Designing a Nanobody Against a Bacterial Thioredoxin-Like Fold

How does a binder grip a surface that mixes charge with grease? Charged side chains give up their water reluctantly unless offered a partner, while nonpolar ones favor a close-fitting cover. Our target, a bacterial thioredoxin-like fold domain-containing protein (possibly one domain of it), presents both kinds side by side. Every structure and binding outcome here is computed rather than measured.

Target sequence: MHITFVKKILANGEPCQKCADVEKQLVKSGNMGRISETLIADERDPDSAGMVLAKELEVQRAPFFVVDHENGEEKVYTVYFKFAKEVLGKESSSVDKGKETLNDNPDLDFI

Starting nanobody: QVQLQESGGGLVQAGGSLRLSCAASGNIDSNFILGWYRQAPGKEREFVAAILEYDETLYADSVKGRFTISRDNAKNTVYLQMNSLKPEDTAVYYCASESLLYWGQGTQVTVSS

Backbone model:
Amino acid sequence: MHITFVKKILANGEPCQKCADVEKQLVKSGNMGRISETLIADERDPDSAGMVLAKELEVQRAPFFVVDHENGEEKVYTVYFKFAKEVLGKESSSVDKGKETLNDNPDLDFI
Amino acid sequence: QVQLQESGGGLVQAGGSLRLSCAASGNIDSNFILGWYRQAPGKEREFVAAILEYDETLYADSVKGRFTISRDNAKNTVYLQMNSLKPEDTAVYYCASESLLYWGQGTQVTVSS
């Protein structure tokens, strides 16, 4: 599974605040490592990789995610909490991360 | 920074109605997106509804047709009108930013049979 995270820089040169917030949440939740590629959609540069991709996919919102599954399926998520539920939540439930590892290991001493 | 404050929870009989409010303050722009989530005891937090840019709405299948989300931009407030309530709607309801970085403290909704 390949996940592209696209963030926007506004025409005034400032980062999109929602993009910054989503990135902070990805880091805080330990999910930034699941992002395969980060692209920048710079409104000052229509040829920036994120702007080109947004145009190809007809995406008008930022940030957005492109999820390429191993079966060839590609999904675009323009609403973060759908991405978090359908992509991050499914992987978290199938893979034991820090919280569940701590809960499972209190009775197993590692000296 | 964004602060979110829920209100309007309470105890209601099955078939009844409640209206939740989420007042947003701090650094919000005209394109802010808020959603409602809920968590019942012993269950994972689940999505309920969201209001997007241009008042486009999303609903979980379990609440579609019974719940209505709306926004008052002059007050920076999002509402969740909950009709035809069922005991399985019992949960703490949380308002959240789209990023899931900012959350309210939650408001309890209890639906008795």

Numbering runs sequentially along each chain, without an antibody scheme. The target's helices offer polar K18, D21, K24 and Q25 along with nonpolar V22 and aromatic Y80 and F81, while its loops supply R61 and V79. Each change is made to the nanobody, and each mutant is compared with the baseline, the best design so far.

1. Problem: E98, in CDR3, forms a salt bridge with target K18, rests against V79 and hydrogen-bonds to the backbone of Y80. How would you describe the impact of E98H on binding? Solution: Negative, the prediction says, and the baseline stands. The mutant cannot be placed reliably on the target. Histidine lacks the negative charge, so the lysine probably loses its partner.

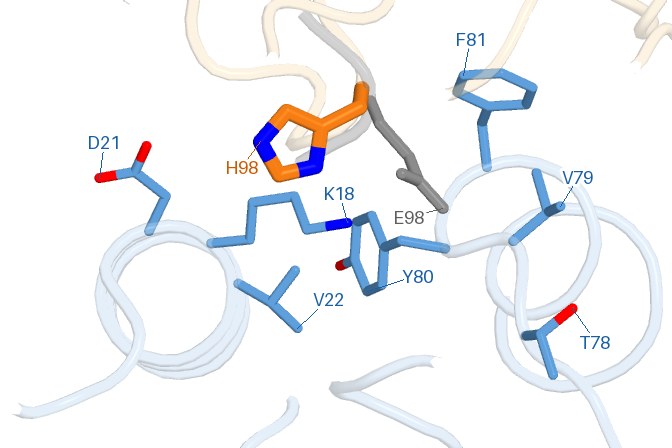
E98H near target K18, V79 and Y80, with the old side chain gray, the new one orange and target residues blue. Only one of the repeated predictions is pictured each time, with dashes for its possible hydrogen bonds; only those that persist from model to model count as bonds in the text.

2. Problem: L101, in CDR3, lies against target D21, K24 and Q25. What is the net effect on binding when the baseline is altered to give L101Y? Solution: A large predicted gain, and this becomes the baseline. Tyrosine keeps K24 and Q25 and trades D21 for K28, while binder E98 gives up its hydrogen bond to target Y80. A broad ring with a polar tip plausibly suits these long side chains, which have greasy stems and polar ends.

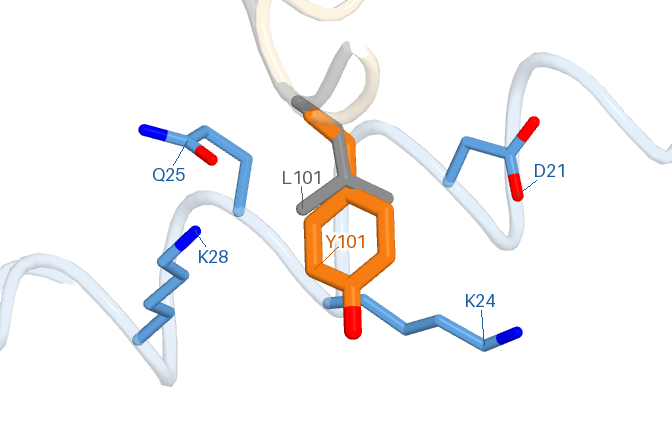
L101Y with target D21, K24, Q25 and K28.

3. Problem: N31, in CDR1, only grazes target K18. Is N31W a gain, a loss or neutral for binding? Solution: A large loss in the prediction, so we discard it. Tryptophan finds no lasting contact, the nanobody shifts, and its E53 loses a salt bridge to target K18. The bulky ring may disturb the loop without offering anything in return.

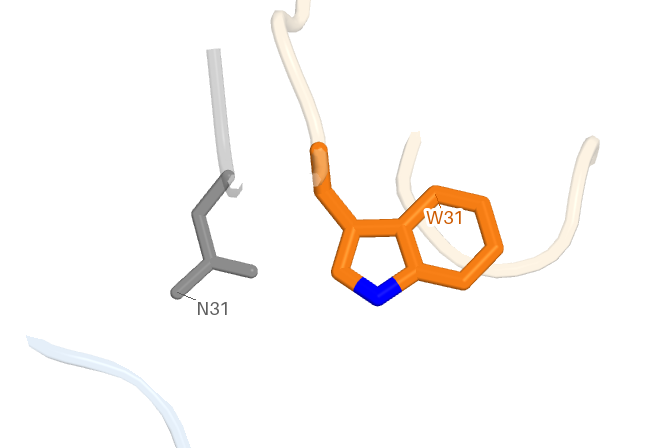
N31W, with the old binder laid onto the new pose and no target residue near enough to draw.

4. Problem: I33, also in CDR1, likewise just brushes target K18. A basic question: what does I33G do to affinity? Solution: It raises predicted affinity, and we carry it forward. Glycine makes no consistent contact itself, but the nanobody resettles: its E56 gains a salt bridge to target R61, while its Y37 leaves target F81. The benefit seems indirect, perhaps from extra room or backbone freedom.

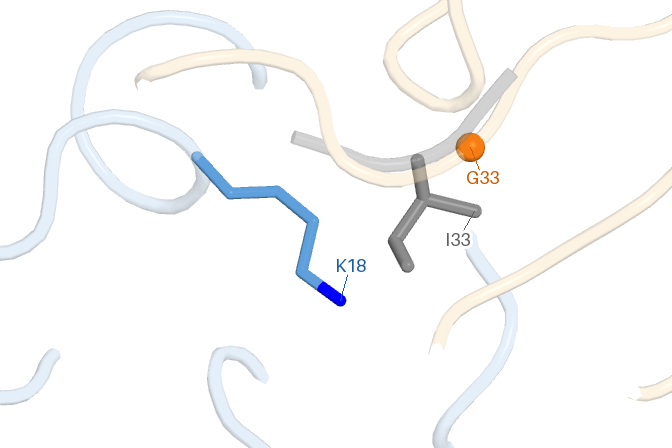
I33G with target K18.

5. Problem: E53, in CDR2, pairs with target K18 in this baseline. Is E53D likely to hurt the interaction? Solution: No, the modelled interaction stays about the same, and we retain glutamate. The pose moves and the shorter acid pairs with target R61 instead. One salt bridge apparently substitutes for the other.

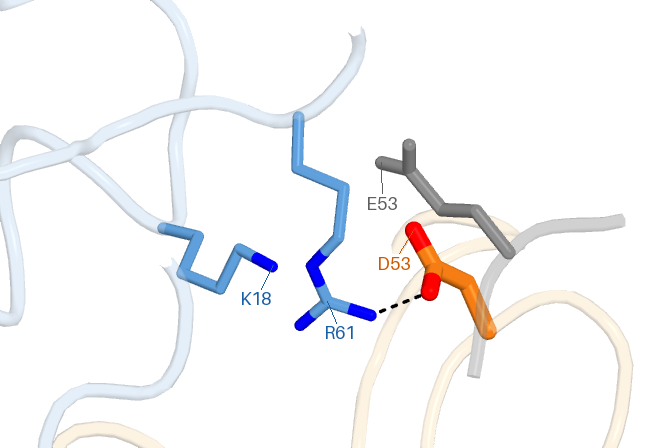
E53D with target K18 and R61.

6. Problem: Y101 covers target K24, Q25 and K28. What is your call on Y101Q: keep, cut or indifferent? Solution: Cut; predicted binding worsens sharply. No trustworthy arrangement of the complex emerges. Since tyrosine outperforms both leucine and glutamine, this position seems to reward a broad aromatic face more than greasiness or polarity alone.

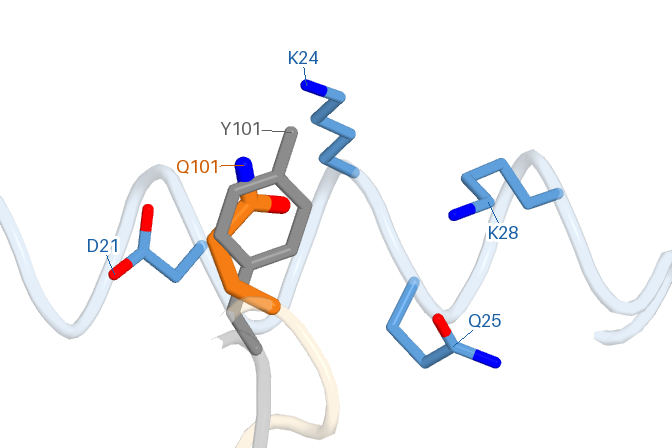
Y101Q with target D21, K24, Q25 and K28.

7. Problem: Y102, in CDR3, makes only glancing contact with target D21. How would you describe the impact of Y102K? Solution: Strongly negative in the model, so tyrosine stays. Lysine might look a natural partner for aspartate, yet it too only skims D21. The pose changes, and binder E53 parts from target K18. The ring may support the binding geometry in a way its slight contact does not reveal.

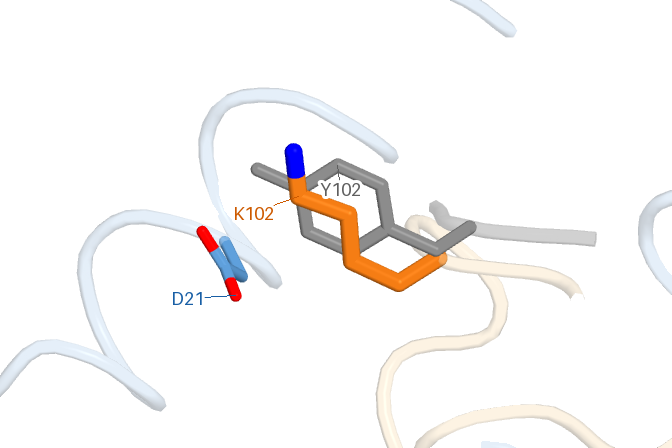
Y102K with target D21.

8. Problem: L100, in CDR3, nestles against target Q25, Y80 and F81. What is the net effect of L100N? Solution: A net loss in predicted binding, and the baseline holds. Asparagine makes only faint contact with Q25 and F81 and leaves Y80. A polar amide is probably a poor cover for this aromatic patch.

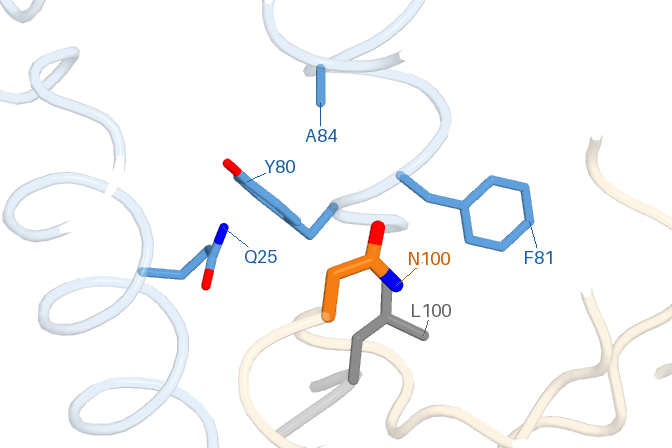
L100N with target Q25, Y80, F81 and A84.

9. Problem: S99, in CDR3, sits against target D21 and V22. Would you label S99Y a gain, a loss or neutral? Solution: A heavy predicted loss, and we drop it. The model finds no convincing way to seat the mutant. Serine already reaches the target helix, so there is likely too little space for a ring.

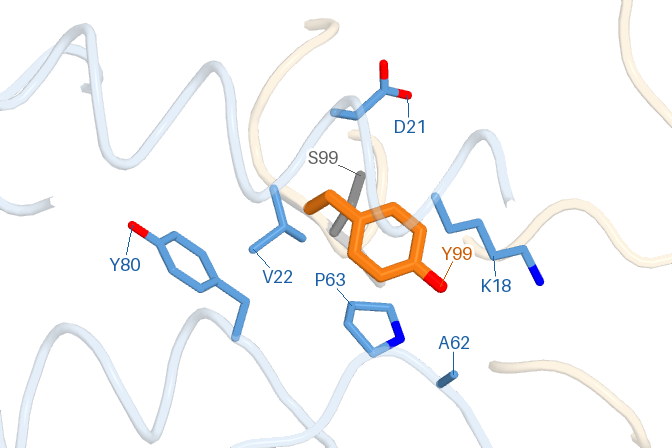
S99Y with target K18, D21, V22 and Y80 among its neighbors.

10. Problem: F32, in CDR1, has no lasting contact with the target. What does F32Y do to affinity? Solution: The computed affinity rises, giving a new baseline. Tyrosine lies against target Q17, K18 and D21 and hydrogen-bonds to D21. As the pose adjusts, binder D29 gains a backbone hydrogen bond with target Q17, and binder L100 reaches target I111. The added hydroxyl plausibly anchors the loop, outweighing a new approach of like charges between binder E44 and target D107.

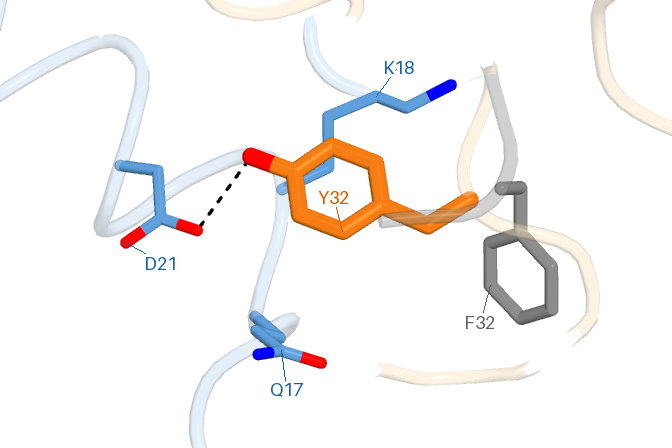
F32Y with target Q17, K18 and D21.

11. Problem: Y102 now rests on target D21 and hydrogen-bonds to it. Is Y102E likely to hurt the interaction? Solution: Yes, badly, according to the prediction, so we reject it. Glutamate holds no contact and the nanobody moves, losing the backbone hydrogen bonds of its N27 and D29 with target Q17 and the contact of its L100 with target I111. Repulsion from D21 may contribute, but lysine also fared poorly, so the missing tyrosine is the likelier common cause.

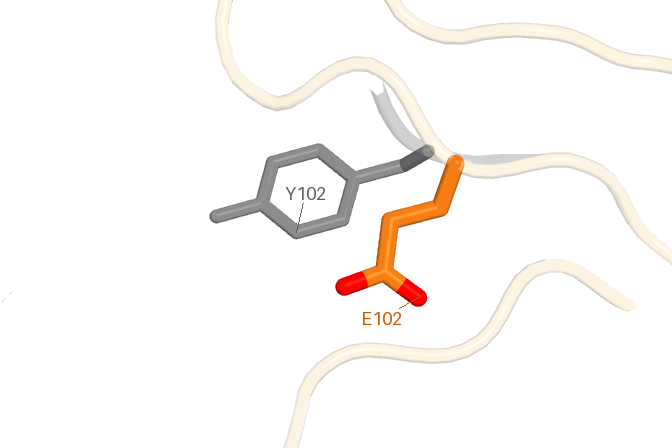
Y102E, with the old binder laid onto the new pose and no target residue within drawing range.

12. Problem: E98 now forms salt bridges with both target K18 and R61. Keep, cut or indifferent on E98S? Solution: Cut; modelled binding falls steeply. Serine only brushes target K18, Y80 and F81, the pose slips, and binder L100 leaves target I111. Binder E44 also moves away from target D107, but that relief apparently cannot repay the lost salt bridges.

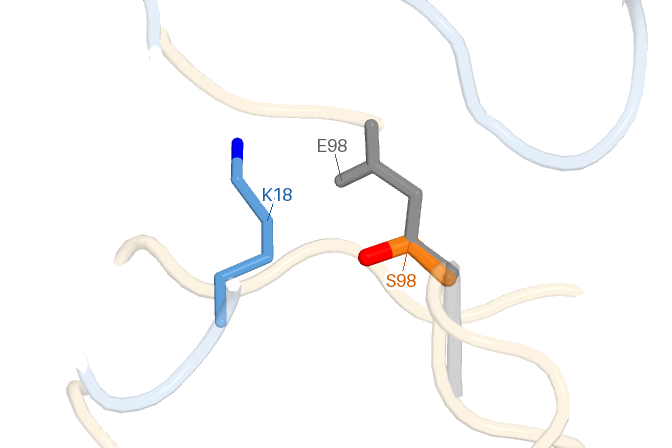
E98S with target K18, the old binder laid onto the new pose.

13. Problem: I28, in CDR1, lightly touches target Q17. How would you describe the impact of I28L? Solution: Negligible, most likely, by the prediction, and the baseline is unchanged. Leucine touches Q17 just as lightly, as one might expect of an isomer at the rim. Binder E53 gains a backbone hydrogen bond with target R61, and binder E44 draws away from target D107, without evident benefit.

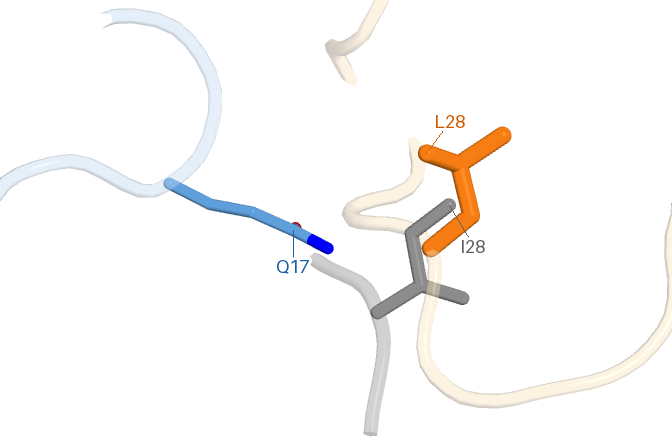
I28L with target Q17.

14. Problem: N27, in CDR1, makes a backbone hydrogen bond with target Q17. What is the net effect of N27G? Solution: Essentially none is predicted, so asparagine remains. Glycine preserves the bond, which suggests the side chain is dispensable. Binder E53 again picks up a backbone hydrogen bond with target R61.

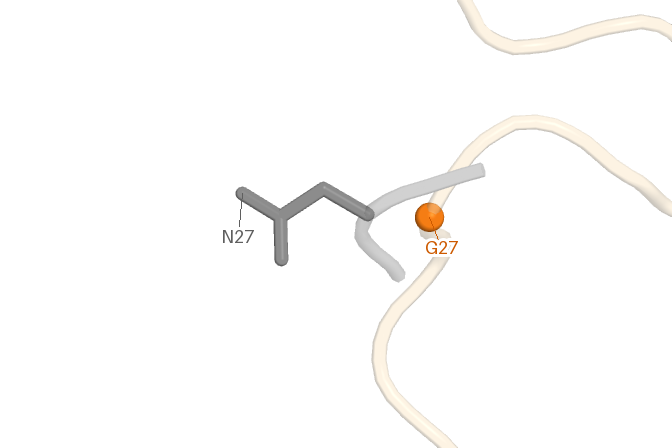
N27G, with no target residue close enough to draw.

15. Problem: E98 leans on target K18 and pairs with both it and R61. Is E98L a gain, a loss or neutral? Solution: A large computed loss, and glutamate stays. The complex has no dependable predicted arrangement. Histidine, serine and leucine differ widely in shape and polarity, yet all lose ground, pointing to the negative charge as what matters.

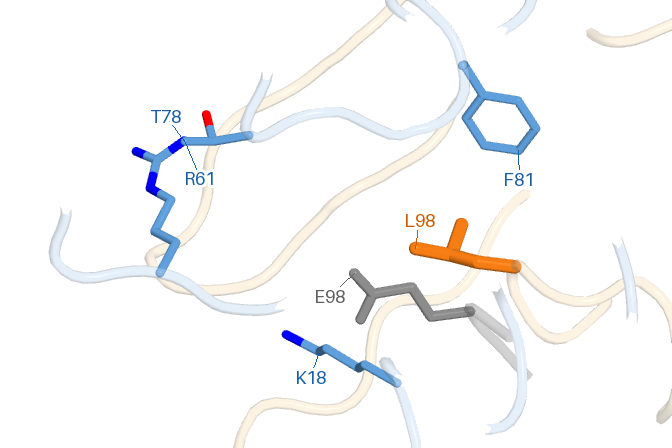
E98L with target K18, R61, T78 and F81.

16. Problem: L52, in CDR2, lies against target R61 and V79. What does L52D do to affinity? Solution: It reduces predicted affinity, and we keep leucine. Aspartate forms a salt bridge with R61, and binder Y54 also meets that arginine, but the contact with V79 disappears. With binder E53, E56 and E98 already attending R61, another acid is probably worth less than the nonpolar contact it replaces.

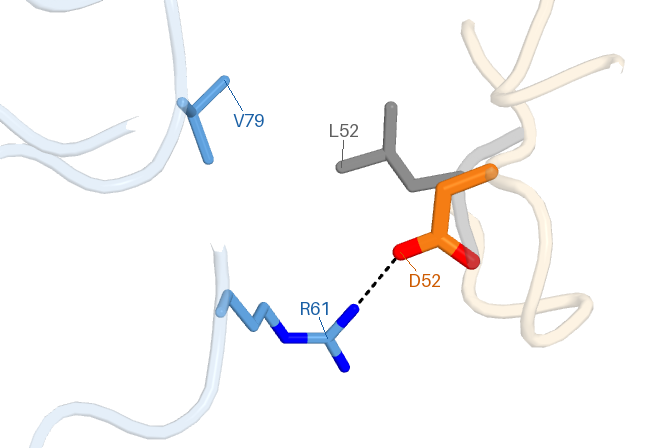
L52D with target R61 and V79.

The best design overall is F32Y/I33G/L101Y. It is predicted to bind far better than the starting nanobody, and its interface is modelled with confidence.

Final nanobody: QVQLQESGGGLVQAGGSLRLSCAASGNIDSNYGLGWYRQAPGKEREFVAAILEYDETLYADSVKGRFTISRDNAKNTVYLQMNSLKPEDTAVYYCASESLYYWGQGTQVTVSS

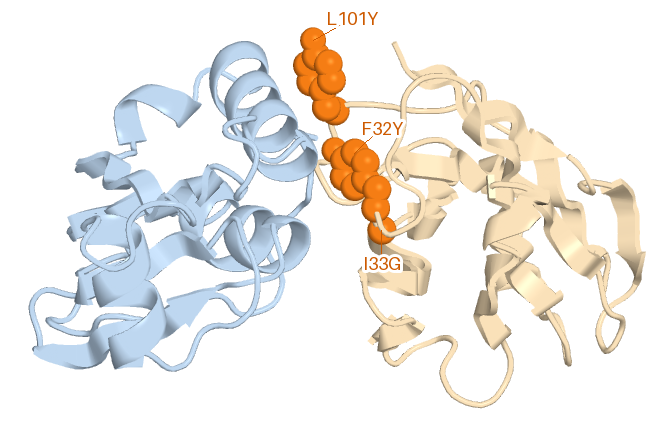
The whole final complex, with the target pale blue, the binder pale orange and side chains that differ from the start as orange spheres.

So what does this target want? The predictions favor an acid at binder position 98 to meet target K18 and R61, with a small neighbor at 99 against target D21 and V22. They favor leucine at 100 on target Y80 and F81, and at 52 on target V79. Tyrosine is preferred at 101, across target K24, Q25 and K28, and at 32 and 102, where it hydrogen-bonds to target D21. Glycine at 33 appears to help indirectly, while binder positions 27, 28 and 53 tolerate the substitutions tried.

The predictions discourage removing the charge at 98, adding bulky rings at 31 or 99, putting either charge at 102, and making 52, 100 or 101 an acid or amide of the kind tried. A new salt bridge is not favored when it costs a useful nonpolar contact.